# A minibinder for a nitrogen fixation protein

The target is a nitrogen fixation protein from Alphaproteobacteria.

Target sequence: MMLIGVTSQNFKTITKHAAKTRRFIIYSVDANEQIEETKRLDLPIEESLKEYDRKAIHPIYAVDVLLTGSCGDKFKKRLKRFDVDVVETDEADPLHAIKAYRADMASQTH

Starting binder: SLTRRERLRNKRMALIALGEMIKLGYVYSTSKTKGKTLAELEEENRRNMAELEKAEKEVAEKEEEENQ

All structures and binding effects described here are computed estimates, and confirming them would take experiments.

## The first helix and the strand pairing

The first step combines M13->E in the binder's first helix with E42->L and A55->E in its second, and is predicted to be tolerated without gain. Glutamate at position 13 rests against target I57 as methionine does, so this contact apparently needs no fully hydrophobic side chain. Positions 42 and 55 make no lasting contact. The starting design remains the baseline.

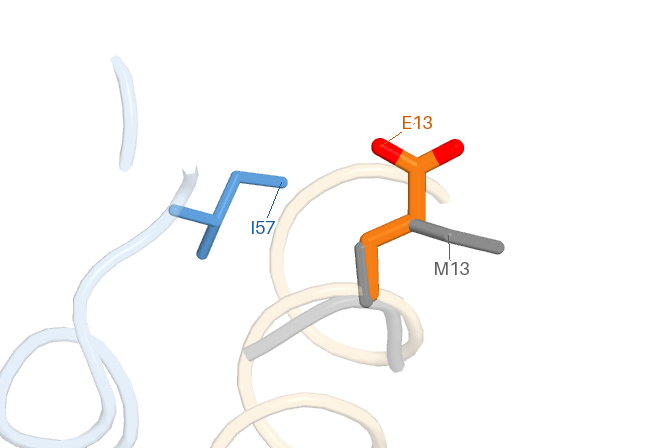
Binder M13->E beside target I57, with the old side chain gray, the new one orange and the target residue blue. The close-ups each come from a single predicted structure, whose polar contacts are dashed; a bond that most other predictions lack is treated as absent in the text.

L15->D, in the first helix, and V27->D, in the binder's strand, are together predicted to bind far worse. In the baseline, L15 only grazes target A62, while V27 lies against target K39 and L41. The variant cannot be placed reliably. Burying a carboxylate beside the target's leucine is a plausible cost, though the substitutions are not tested separately. Both are discarded.

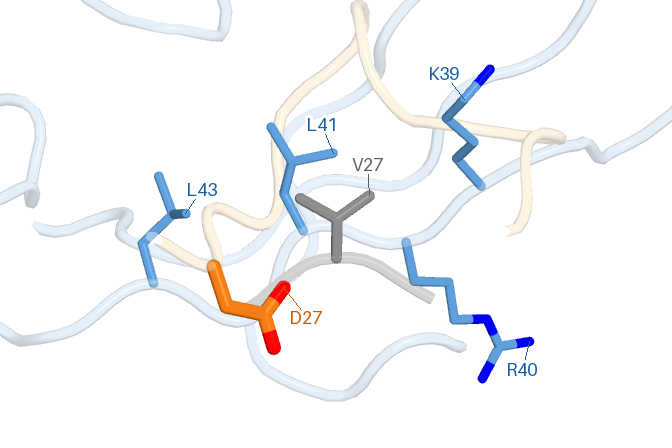
Binder V27->D, laid onto the baseline pose, with target K39, R40, L41 and L43.

The combination of K11->V, Y26->M and T33->R is computed to be strongly unfavorable. In the baseline, helical K11 hydrogen-bonds to the backbone of target Y61, V63 and F82. In the loops flanking the strand, Y26 covers target L43 and P44 and pairs its backbone with target D42, while T33 bonds to target E36. No dependable pose emerges for the variant, so the loss cannot be traced to any one site. None of the three is kept.

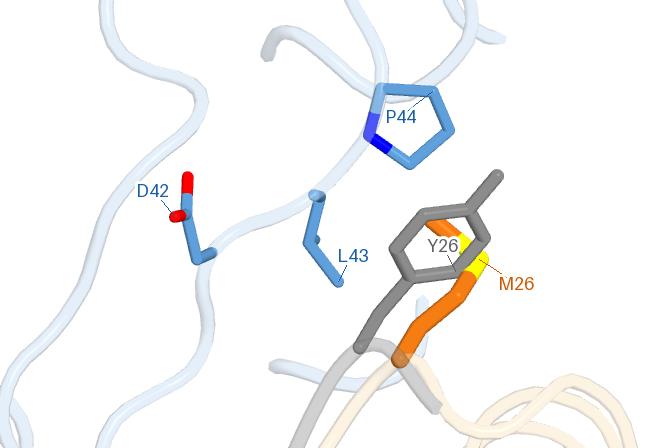
Binder Y26->M, superimposed on the baseline pose, with target D42, L43 and P44.

Pairing M13->E with T30->S gives a design inferior by the score, and the baseline stands. E13 again touches target I57. T30, just past the strand, hydrogen-bonds to target E37 and the backbone of T38 and K39, and leans on target R40. Serine retains only packing against E37, and binder S31 loses its bond to target E36. Since M13->E was tolerated earlier, suspicion falls on T30->S: threonine's methyl group may hold the hydroxyl and the loop in a bonding orientation.

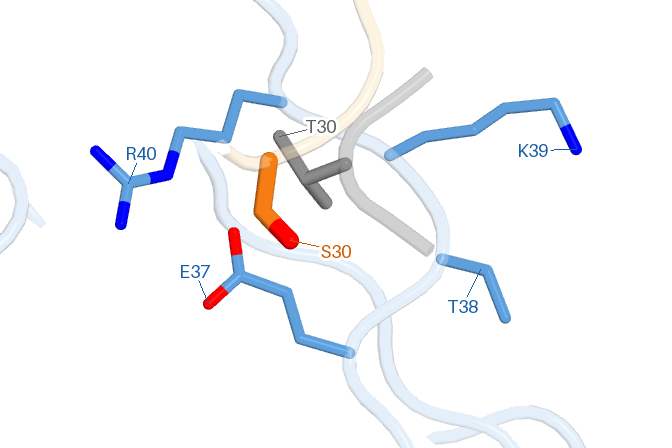
Binder T30->S with target E37, T38, K39 and R40.

## The second helix and target A62

T3->S near the amino terminus and N48->R in the second helix are jointly expected to enhance affinity. Neither position engages the target steadily beforehand, but the longer arginine reaches the backbone of target A62 and forms a hydrogen bond. Its guanidinium group is well suited to a carbonyl at the end of a helix. This may outweigh the loss of packing between binder K11 and target D83, and between binder V27 and target K39. Both substitutions enter the baseline.

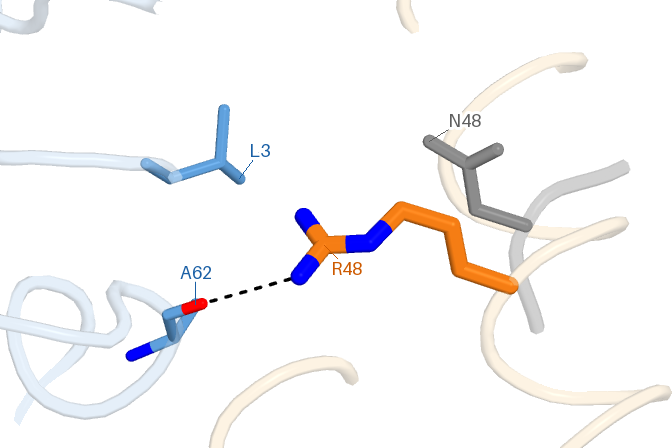
Binder N48->R with target L3 and A62.

The reversal R48->N, accompanied by E66->Q near the carboxyl terminus, is expected to reduce affinity. The bond to target A62 disappears, as does that from binder T33 to target E36, although K11 and V27 recover their earlier packing. Position 66 makes no stable contact, and S3 is still present, so the result points to arginine as the likely source of the previous gain. R48 stays.

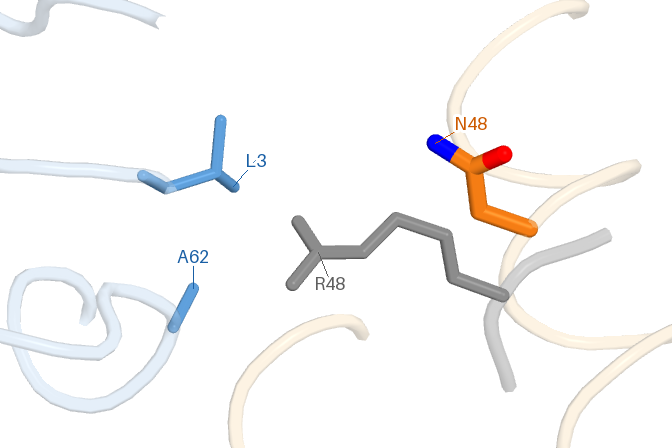
Binder R48->N with target L3 and A62.

With L24->K at the end of the first helix and E66->Q, the design is predicted to bind about as well as the baseline. Neither position holds the target before or after, and neither substitution is adopted. The result also makes E66->Q an unlikely cause of the preceding loss.

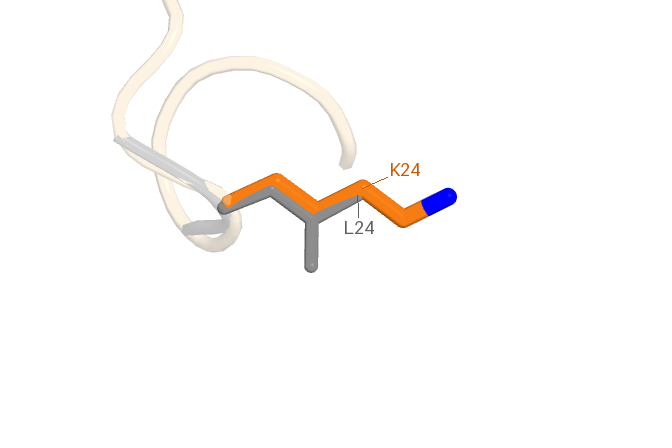
Binder L24->K, with no target residue near enough to draw.

## The helix face and the loop along target E36 to R40

A17->I in the first helix and S31->V in the loop are predicted to be severely damaging, and are dropped. A17 sits against target P59, and isoleucine touches both I57 and P59. Valine lacks the hydroxyl with which S31 can bond to target E36 and merely brushes target E37; binder T33 loses its bond to E36 too. The loop's lost polar contacts may explain the result, though a branched residue could also crowd the helix face.

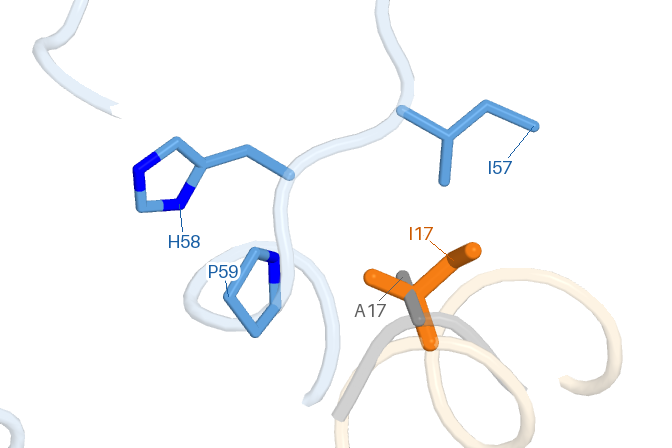
Binder A17->I with target I57, H58 and P59.

The next step introduces G35->P, A55->E and E66->Q, and is superior by the score. None of these positions contacts the target consistently, yet binder S31 gains a backbone hydrogen bond with the backbone of target T38. Replacing a flexible glycine with proline may steady the loop in its bound shape. That remains an inference, since the two second-helix substitutions arrive with it. All three are carried into the new baseline.

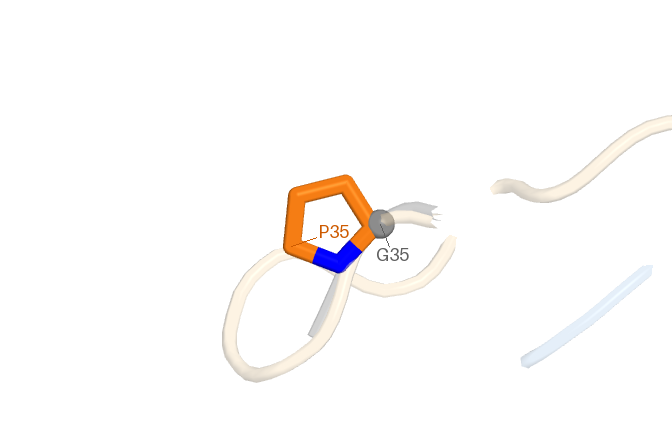
Binder G35->P, with no target residue within drawing range.

Y26->F together with T30->R is computed to be highly unfavorable. Phenylalanine preserves the backbone bond to target D42 and the contacts with L43 and P44, giving up only packing against D42. Arginine at position 30 loses threonine's hydrogen bonds and brings a positive charge close to target R40. Binder S31 and T33 also release target E36, and the S31 bond to target T38 goes. Charge repulsion and a dislodged loop are the likelier explanation, though Y26->F may contribute. The baseline is retained.

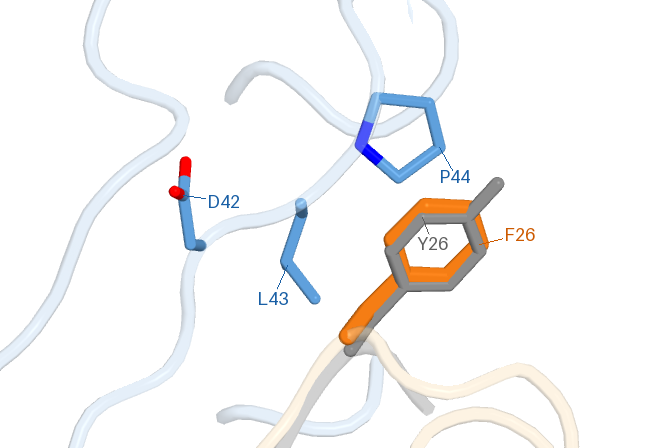
Binder Y26->F with target D42, L43 and P44.

A variant carrying N10->K and L18->V in the first helix and L41->Y in the second is predicted to bind much worse. Lysine stays against target F82 but lacks asparagine's bond to the backbone of target R81. The shorter valine reaches target P59 but no longer A62, while tyrosine meets target K39 as leucine does. Elsewhere, binder L2, K11 and A17 lose contact with target R81, A62 and I57, respectively. New bonds from binder K11 and K36 to the backbone of target D83 and T38 apparently fail to compensate for a less snug helix. The variant is set aside.

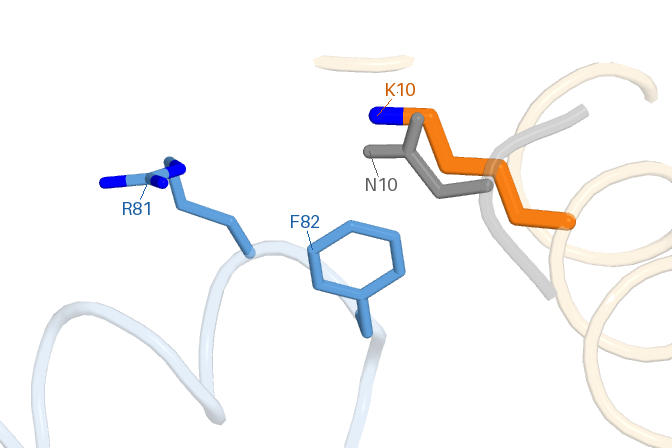
Binder N10->K with target R81 and F82.

## Along the helices and the edge of the interface

K23->E in the first helix and E61->A in the second are computed to be roughly neutral. Neither site has a persistent partner on the target, which may be why reversing one charge and removing another matters so little. The baseline is unchanged.

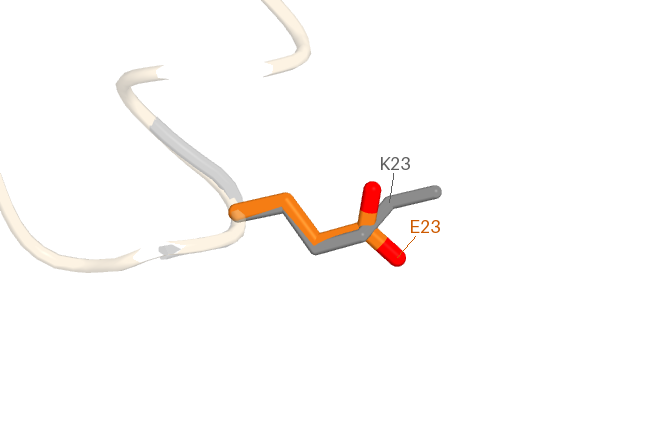
Binder K23->E, with no target residue close enough to show.

L24->K, E61->A and E64->A leave the design about level by the score, and are not retained. All three helical positions remain without steady contact. Binder T30 gains a hydrogen bond to the backbone of target T38, but this brings no evident advantage.

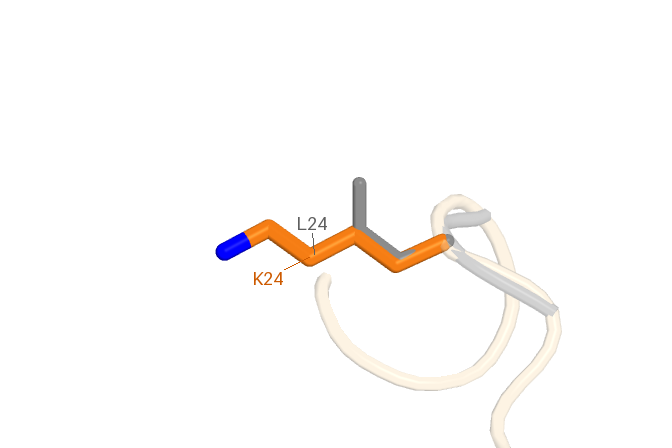
Binder L24->K, with no target residue near enough to appear.

The set M13->K, E61->A and E65->K is predicted to be tolerated, without displacing the baseline. Lysine lies against target I57, as methionine and glutamate do, suggesting that the methylene groups common to all three suffice. Positions 61 and 65 stay out of the interface.

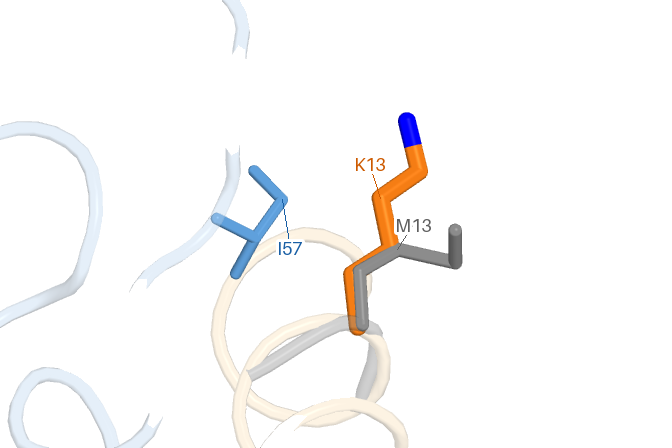
Binder M13->K beside target I57.

Little change in affinity is expected from L38->M with E64->A. Both lie in the second helix, and neither the old nor the new side chains settle against the target. The baseline keeps L38 and E64.

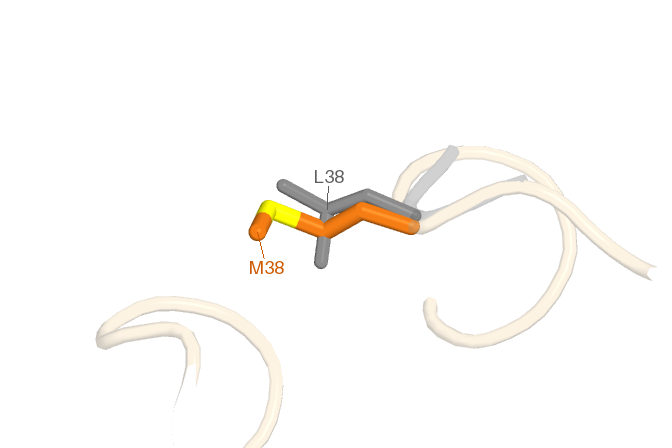
Binder L38->M, with no target residue in drawing range.

M13->K and E65->K, now without the substitution at position 61, are again computed to be neutral and are left out. K13 maintains the contact with target I57, and K65 finds no regular partner. The added bond from binder T30 to the backbone of target T38 reappears, once more without apparent benefit.

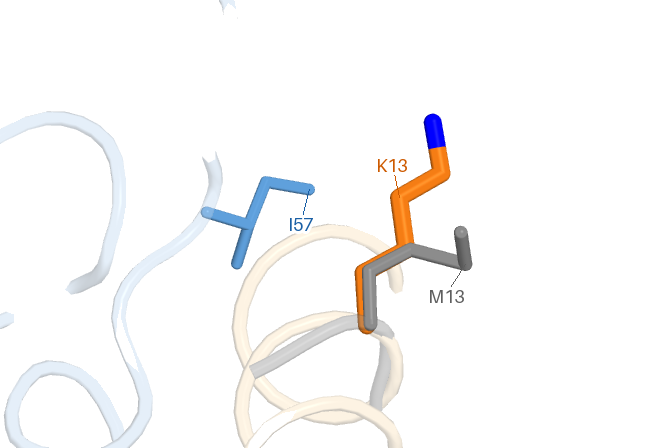
Binder M13->K and the neighboring target residue I57.

K11->N in the first helix and K34->F in the loop are predicted to bind about as well as the baseline. Asparagine gives up lysine's bonds to the backbone of target Y61, V63 and F82 and its contact with A62, and bonds to target D83 instead. Phenylalanine loses the slight touch of K34 on target E36, and binder T30 gains the bond to target T38. The new bonds may offset the losses, so lysine at position 11 appears replaceable despite its contacts. Neither substitution is adopted.

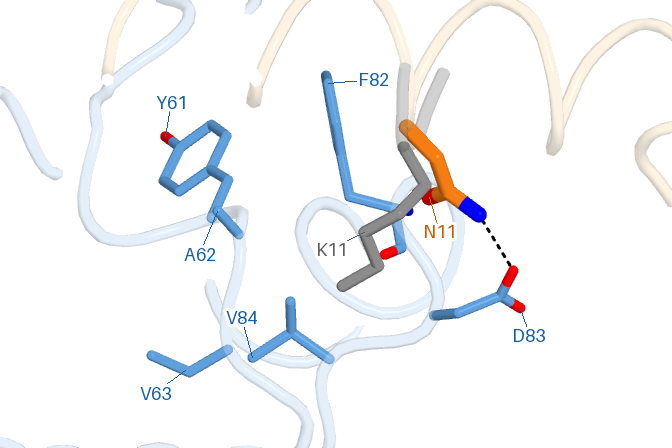
Binder K11->N with target Y61, A62, V63, F82, D83 and V84.

## The interface as a whole

The best design carries T3->S, G35->P, N48->R, A55->E and E66->Q. It is predicted to bind far better than the starting design, and its interface is modelled with confidence.

Final binder: SLSRRERLRNKRMALIALGEMIKLGYVYSTSKTKPKTLAELEEENRRRMAELEKEEKEVAEKEEEQNQ

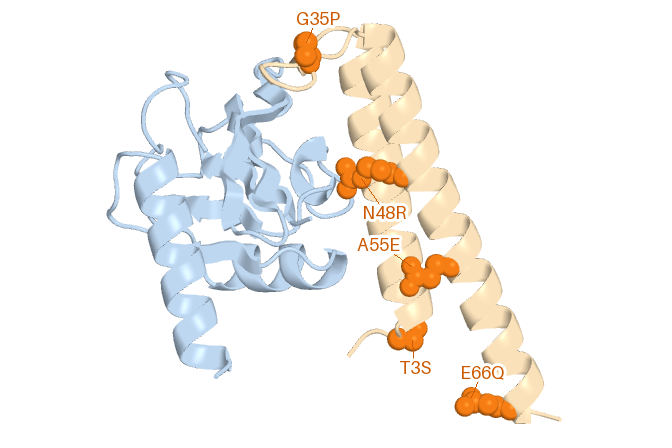
The final complex, with the target pale blue, the binder pale orange and the side chains that differ from the start as orange spheres.

The predictions favor a binder that pairs its backbone with the target's E36 to D42 segment, through binder Y26, Y28, T30 and S31. Along this stretch they favor an aromatic ring at position 26 over target L43 and P44, a nonpolar residue at 27 against target L41, and small hydroxyl-bearing residues at 30, 31 and 33 facing target E36 and E37, with threonine preferred at 30. Proline at 35 may support this loop.

On the first helix, the favored design sets A14, A17, L18 and M21 against the largely nonpolar surface of target L43, I57, P59, Y61 and A62. Binder R7 forms a salt bridge with target D83, N10 bonds to the backbone of target R81, and position 11 appears to suit a hydrogen-bonding side chain, either lysine or asparagine. From the second helix, binder L41 and E44 hold target K39, and the predictions favor arginine at 48 to reach the backbone of target A62.

Position 13 and the tested helical sites outside the interface accept varied residues. The changes to avoid, each inferred from a combined step, are a carboxylate at 27, a positive charge at 30, loss of the hydroxyl at 31, and a bulkier residue at 17 or a shorter one at 18.